# Fitting a minibinder to an MmcB-related protein

A phenylalanine on a loop, flanked by glycines, is the landmark of this site on the DNA repair protein MmcB-related protein from an Alphaproteobacteria bacterium. Beside it lie strands bearing hydrophobic side chains and a helix bearing charged ones.

Target sequence: MLASSAIPDARALARGAGRLLADHGFACLGEFRLGNGRRADLAGIDERGRVVIVEIKCSLADYRADRKWPDYLGYCDLFYFAVGAGFPRRELEAAAARPDLSGLIVADGFGGAILRAAAERPLAPARRRALLVRFARTAASRLDLRADPRL

Starting binder, 70 residues: PTKEERRRFYEEFIRFLREQIKYYEDWLERQKRNGPNEDGELPEETKRASLKNNQKYLKFYEERLRRLNQ

Predicted structure:
């Protein structure tokens, strides 16, 4: 039924990664727009104001085609790749993936595990403040639209 | 999700984590015999940290499954 052995798509990976991050104290938004114009697959904040960004890679081709994922490194305290169990994870252990900085989540539609912890790189206070304000405004806007759908 | 769906997920993920742990254990044993791998492979320290994380999540999901079956 829901817990199939099929390869998870991006929506399933986002759900599993989001549940995992919630267990670690993060409140998350999908498709979060950053001030640099990029859109993160998943972003979260915790009680201490730490910002996590997760980039979902469904396939090796998706990973190899994306040369802009380093743009996210300046907009979070913690950066993770999230993949399914069938992803060739050795590619995300190679130097090009910056395993000294990036973490690795393996997930499906029900949850996941952090296989490699992200290196915490504290945001500058001004950048943190801007990101938290943007996160809050995005969340409030999405809640307002759900509560009062226009005609 | 249903209790049965959660049980299946925990069981499948536990199986995955055991395979991962075996993979890293075998890699570390090979490294002791043959020396460091080629350029671009994770440092030994990083692989040991990944093994430890996998072991931690294995215990976590095993406990979740145990509690589900009570």
């Amino acid at each position: 039924m829901l817990a199939s052995s099929a390869i998870p798509d991006a929506r399933a990976l986002a759900r599993g990664a989001g549940r995992l991050l919630a267990d670690h104290g993060f409140a998350c938004l999908g498709e979060f727009r950053l001030g640099n114009g990029r859109r993160a697959d998943l972003a979260g904040i915790d009680e201490r104001g730490r910002v996590v960004i997760v980039e979902i890679k469904c396939s090796l081709a998706d990973y190899r085609a994306d040369r802009k994922w380093p743009d996210y490194l300046g907009y979070c305290d913690l950066f993770y790749f999230a993949v399914g169990a069938g992803f060739p994870r050795r590619e995300l252990e190679a130097a090009a993936a910056r395993p000294d900085l990036s973490g690795l989540i393996v997930a499906d539609g029900f949850g996941g595990a952090i296989l490699r912890a992200a290196a915490e790189r504290p945001l500058a206070p001004a950048r943190r403040r801007a990101l938290l304000v943007r996160f809050a405004r995005t969340a409030a806007s999405r809640l307002d639209l759900r509560a009062d759908p226009r005609l | 999700p249903t209790k049965e769906e959660r049980r299946r997920f925990y069981e499948e993920f536990i199986r995955f984590l055991r395979e991962q742990i075996k993979y890293y254990e075998d890699w570390l044993e090979r490294q002791k015999r043959n020396g460091p791998n080629e350029d671009g492979e994770l440092p030994e320290e990083t692989k040991r940290a990944s093994l430890k994380n996998n072991q931690k999540y294995l215990k976590f999901y095993e406990e979740r499954l145990r509690r589900l079956n009570q």

All structures and outcomes here are computed, so experiments might tell a different story.

At the start, the binder's first helix lays Phe9, Phe13 and Phe16 across the target from Phe110 to Ala85. Its second helix sets Tyr57 against target Leu20, His24, Ala113 and Ile114. Each variant is made from the incumbent, the best design so far, and compared with it.

## 1. What does reversing a charge with E41K do?

The variant ranks about the same, and the incumbent stays. Binder Glu41, in a loop, forms a salt bridge with target Arg90, whereas lysine finds no lasting partner. Binder Leu42 also loses touch with target Glu93. The bridge appears dispensable.

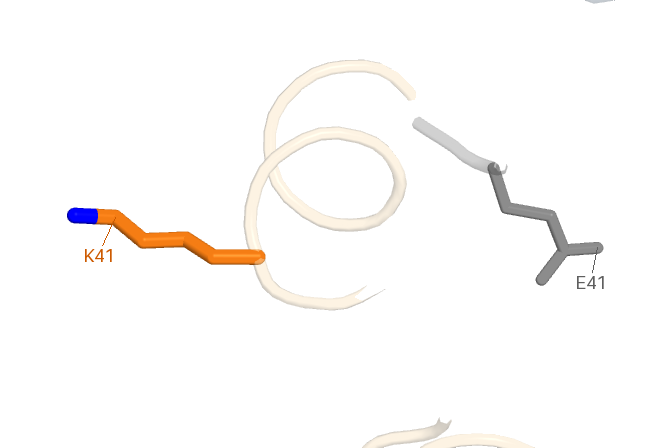
E41K, with the old binder overlaid on the new pose: old side chain gray, new one orange, and no target residue (blue in other close-ups) near enough to draw. These views use one predicted model apiece and draw its polar contacts as dashes; the text follows the consensus of the predictions, so the two can differ.

## 2. How do F9V and L17H fare in the first helix?

Together they rank lower and are dropped. Binder Phe9 rests on target Asp108, Phe110 and Gly111, while binder Leu17 grazes target Ala113 and Leu115. The variant cannot be placed reliably, so lost bulk at 9 and added polarity at 17 are only possible causes.

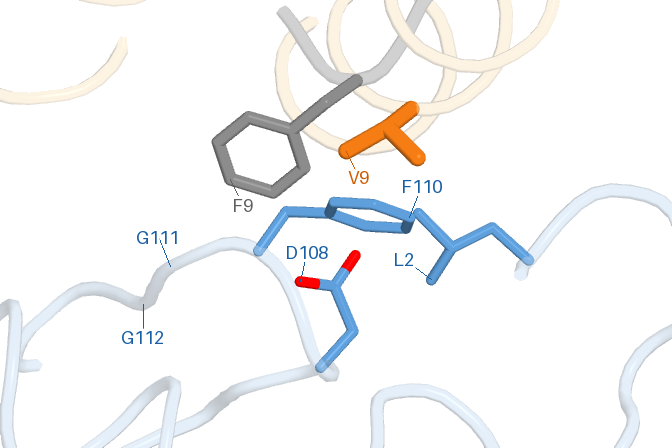
F9V with target Asp108, Phe110, Gly111 and Gly112.

## 3. What follows from Y57H in the second helix?

This swap is predicted to impair binding, so tyrosine stays. Binder Tyr57 lies against target Leu20, Ala113 and Ile114 and hydrogen-bonds to His24. The smaller histidine may suit that patch poorly, though its modelled position is too uncertain to tell.

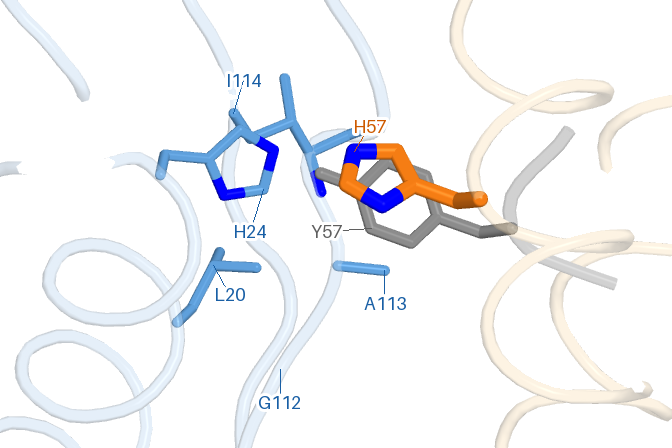
Y57H with target Leu20, His24, Ala113 and Ile114.

## 4. What happens with S50N and N53L?

The pair ranks higher and becomes the incumbent. In the second helix, binder Ser50 and Asn53 only skim the target. Now Asn50 rests on target Arg116, and Leu53 on target Ile114, Leu115 and Arg116. Closer packing along this strand plausibly helps, but neither swap is isolated. Elsewhere, binder Tyr23 gains a hydrogen bond to target Glu93, and binder Glu41 loses its salt bridge.

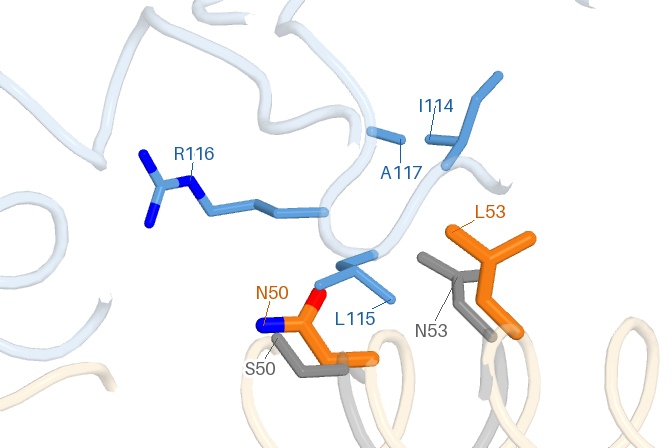
S50N and N53L with target Ile114, Leu115, Arg116 and Ala117.

## 5. Where do Q20T and R48K leave the design?

It ranks lower, and neither swap is kept. Binder Gln20, in the first helix, touches and hydrogen-bonds to target Arg89, while binder Arg48, in the second, has no stable partner. Threonine may be too short to reach the target's charged helix, but no trustworthy pose is available to check.

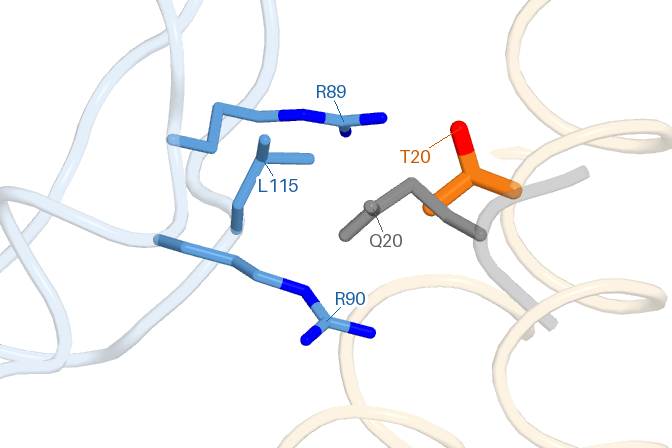
Q20T with target Arg89, Arg90 and Leu115.

## 6. What is the effect of Y23F with G40I?

Predicted binding is impaired, and the incumbent stands. Lacking tyrosine's hydroxyl, binder Phe23 cannot hydrogen-bond to target Glu93 and merely brushes Arg90. In the binder's loop, Ile40 loses glycine's faint contact with the same glutamate. Binder Asn54 gains a hydrogen bond to the target backbone at Leu115. Either the missing hydroxyl or a stiffer loop could be responsible for the drop.

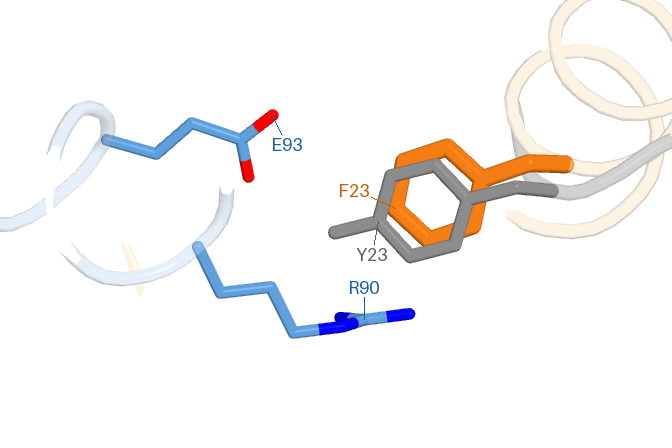
Y23F with target Arg90 and Glu93.

## 7. How does F9H compare?

It ranks far higher and is carried forward. Binder His9 still lies against target Phe110 and Gly111, and it hydrogen-bonds to Asp108, which phenylalanine could only touch. A polar ring seems well suited to a spot that is both aromatic and acidic. Binder Phe13 also spreads onto target Ala107 and Asp108, and binder Leu53 reaches target Ala117, although binder Tyr23 loses its hydrogen bond.

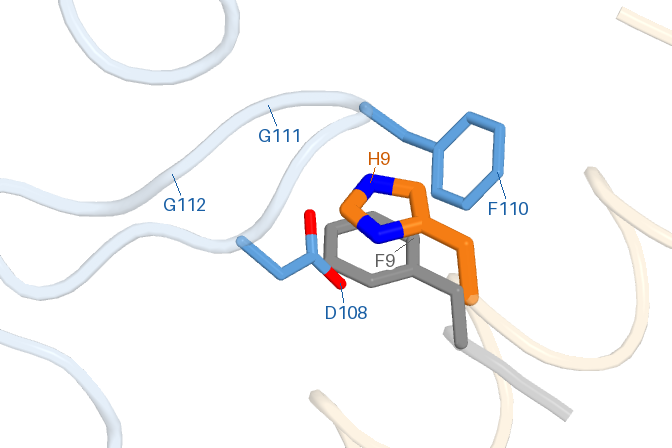
F9H with target Asp108, Phe110, Gly111 and Gly112.

## 8. What comes of shortening side chains with E12D and I21V?

These first-helix swaps are predicted to improve binding, and both are kept. Binder Glu12 sits near the like-charged target Asp108, whereas Asp12 makes no persistent contact here. Binder position 21 has no lasting partner either way. Meanwhile, binder Leu53 gains packing on target Ile114, and binder Asn54 bonds to the backbone of target Leu115. Eased repulsion may contribute, but the cause is unresolved.

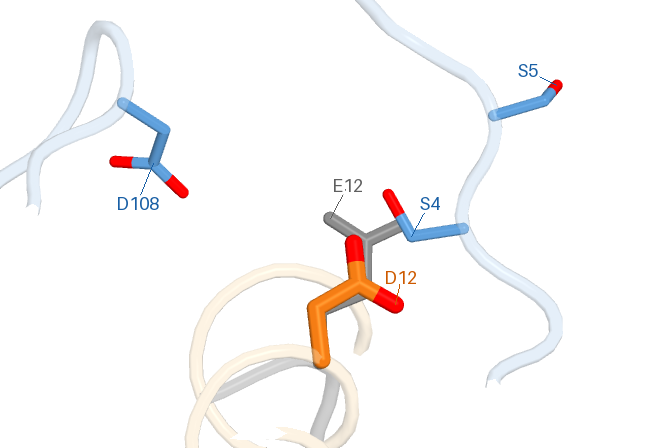
E12D with target Ser4, Ser5 and Asp108.

## 9. What do H9A and F13M do together?

The ranking is essentially unchanged, so the incumbent remains. Binder Ala9 touches only target Phe110, giving up the bond to Asp108. Binder Met13 retains only target Val106 from phenylalanine's broad footprint. The contacts do not explain why these losses are tolerated.

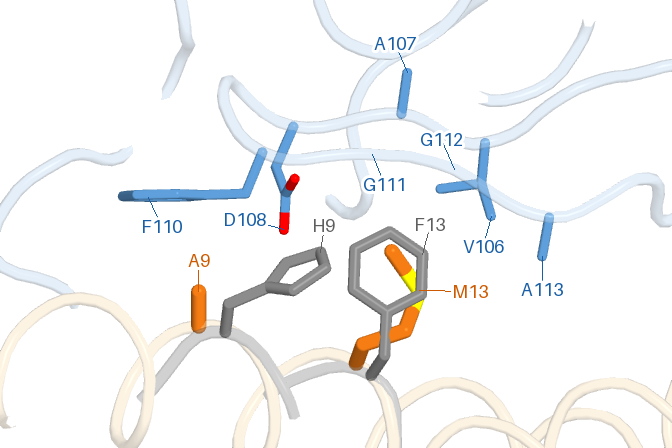
H9A and F13M with target Val106, Asp108, Phe110 and Ala113.

## 10. How does the design respond to D12W and L42Y?

It ranks far lower, and the pair is discarded. Binder Trp12 gains contact with target Ala85, while binder Phe16 loses it. In the binder's loop, Tyr42 gives up leucine's packing on target Glu93 and Pro99. Binder Phe13 also leaves target Asp108, and binder Tyr24 loses its bond to target Glu93. The bulky rings may displace their neighbours.

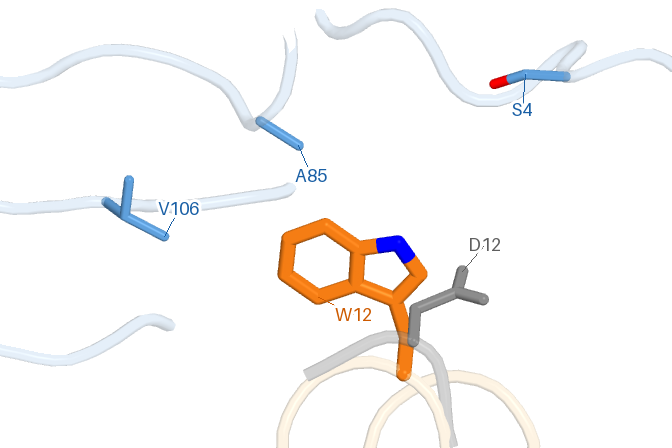
D12W with target Ser4, Ala85 and Val106.

## 11. What about H9A paired with Y57Q?

The combination is predicted to impair binding greatly and is not kept. Binder Ala9 again retains only target Phe110. Binder Gln57 stays on target Ala113 and Ile114 and bonds to the latter's backbone, but loses target Leu20 and His24. Binder Phe13 shifts, and binder Asn50 and Leu53 lose some packing. This variant cannot apportion the blame.

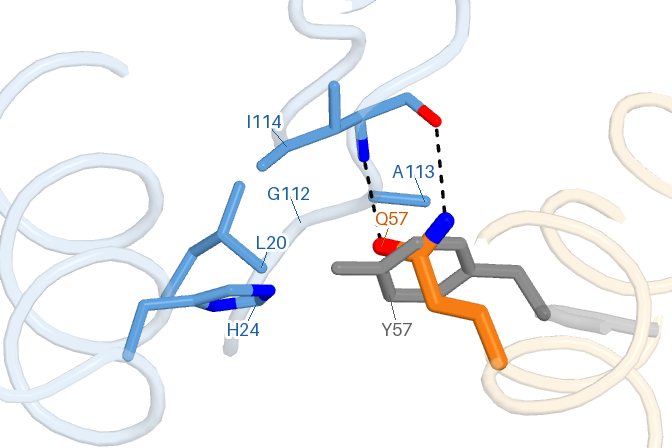
Y57Q, from the paired variant, with target Leu20, His24, Ala113 and Ile114.

## 12. What does Y57Q do alone?

It ranks far lower, leaving the incumbent in place. Binder Gln57 touches target Ala113 and bonds to the Ile114 backbone, and binder Leu17 settles onto that same alanine. In this setting, those gains apparently cannot replace tyrosine's packing and its hydrogen bond to target His24.

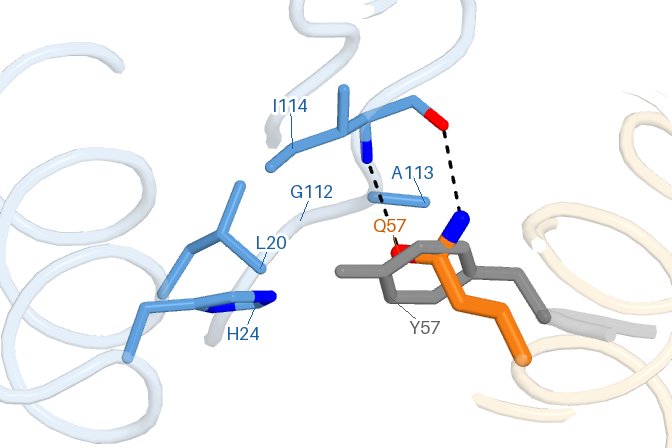
Y57Q with target Leu20, His24, Gly112, Ala113 and Ile114.

## 13. What happens when F16I accompanies Y57Q?

The variant ranks higher, and both swaps enter the incumbent. Binder Ile16 keeps phenylalanine's contacts with target Ala85, Val106 and Leu115, but not Arg89. Binder Gln57 again trades target Leu20 and His24 for the backbone bond, while resting on Ala113 and Ile114.

Target Arg89 now forms a salt bridge with binder Glu19 in place of its bond to binder Gln20. Binder Leu17 meets target Ala113, and binder Asp12 approaches the like-charged target Asp108. Binder Tyr24 loses its bond to target Glu93, and binder Leu42 leaves target Pro99.

Only F16I separates this variant from the previous one, so it reverses the outcome when glutamine is present, perhaps by letting the helices settle differently. Its effect alongside tyrosine is untested.

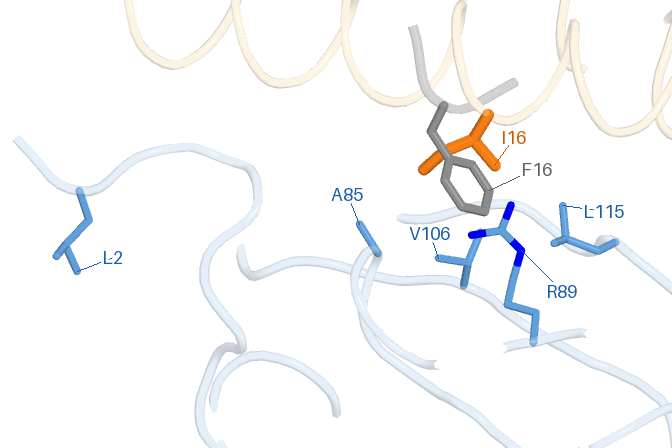
F16I with target Ala85, Arg89, Val106 and Leu115.

## 14. What does removing a charge with D12Q do?

Predicted binding holds level, and aspartate stays. Binder Gln12 touches target Ala85 and replaces the like-charge pairing with target Asp108 by a hydrogen bond. The chemistry looks favorable, so the result suggests this repulsion matters little.

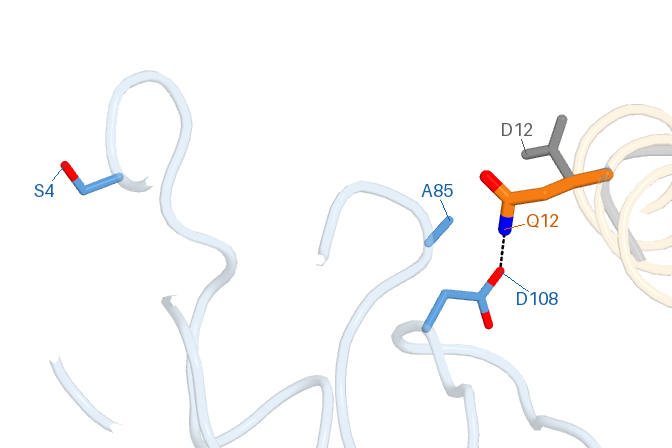
D12Q with target Ser4, Ala85 and Asp108.

## 15. How do E19A and N54L fare?

They rank about even with the incumbent and are not adopted. Binder Ala19 loses the salt bridge to target Arg89, and binder Leu54 exchanges a backbone bond for packing on target Leu115. Binder Ile16 also leaves target Ala85. Neither polar contact looks essential, although opposing effects could cancel.

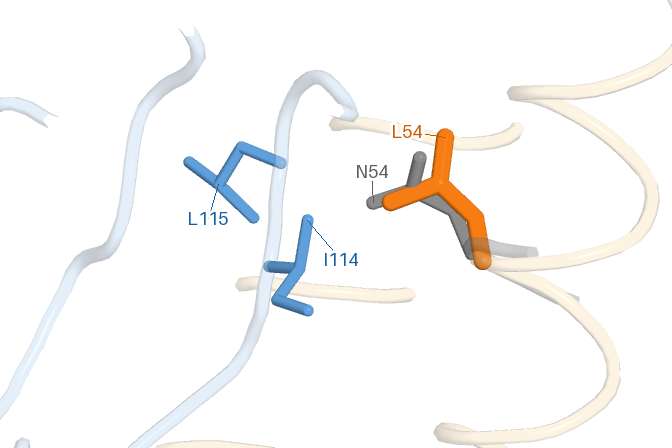
N54L with target Ile114 and Leu115.

## 16. What do P1V and E5D change at the binder's N terminus?

The ranking hardly moves, and the incumbent is retained. Both positions lean on target Phe110 before and after, suggesting some freedom in side-chain choice. Binder Ile16 again loses target Ala85.

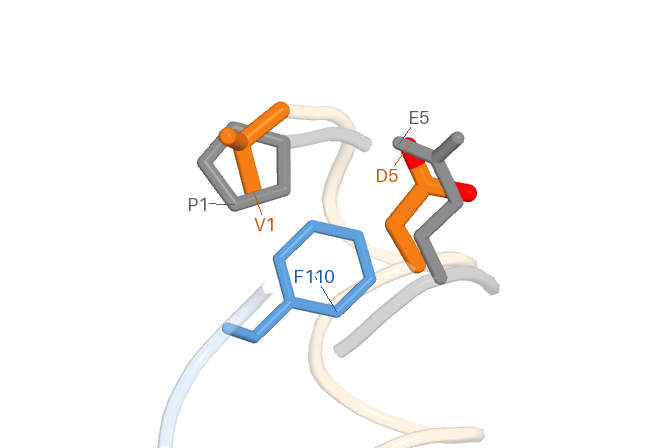
P1V and E5D with target Phe110.

## What this target wants from a binder

The best design is variant 13, which ranks far higher than the start and has a confidently predicted interface. It carries F9H, E12D, F16I, I21V, S50N, N53L and Y57Q.

Final sequence: PTKEERRRHYEDFIRILREQVKYYEDWLERQKRNGPNEDGELPEETKRANLKLNQKQLKFYEERLRRLNQ

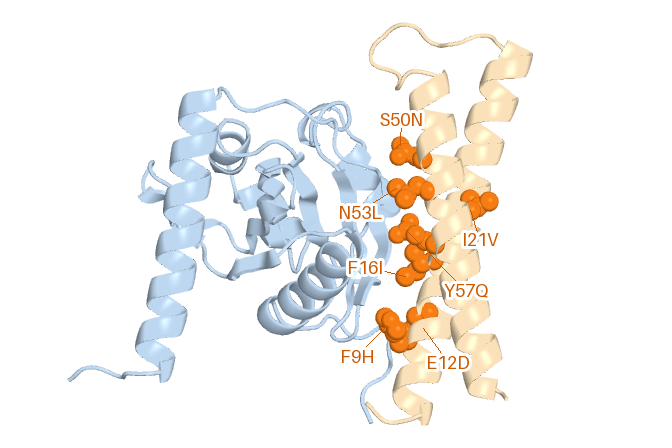
The final complex, with the target pale blue, the binder pale orange and side chains that differ from the start as orange spheres.

On the binder's first helix, the predictions favor a polar ring at 9, beside target Asp108 and Phe110, although alanine is tolerated there together with Met13. Hydrophobic side chains at binder 13, 16 and 17 cover target Val106, Ala113 and Leu115. Binder Gln20 and Tyr23 offer hydrogen bonds to target Arg90 and Glu93.

On the second helix, the predictions favor Asn50 together with hydrophobic Leu53. In the final model, binder Asn50, Asn54, Gln57 and Tyr61 hydrogen-bond to the target backbone from Gly112 to Ala117. Glutamine at 57 is favored only in the company of Ile16.

The predictions argue against histidine or glutamine at binder 57 while Phe16 remains, and against bulky aromatics at 12 and 42 together. They also disfavor F9V with L17H, Q20T with R48K, and Y23F with G40I.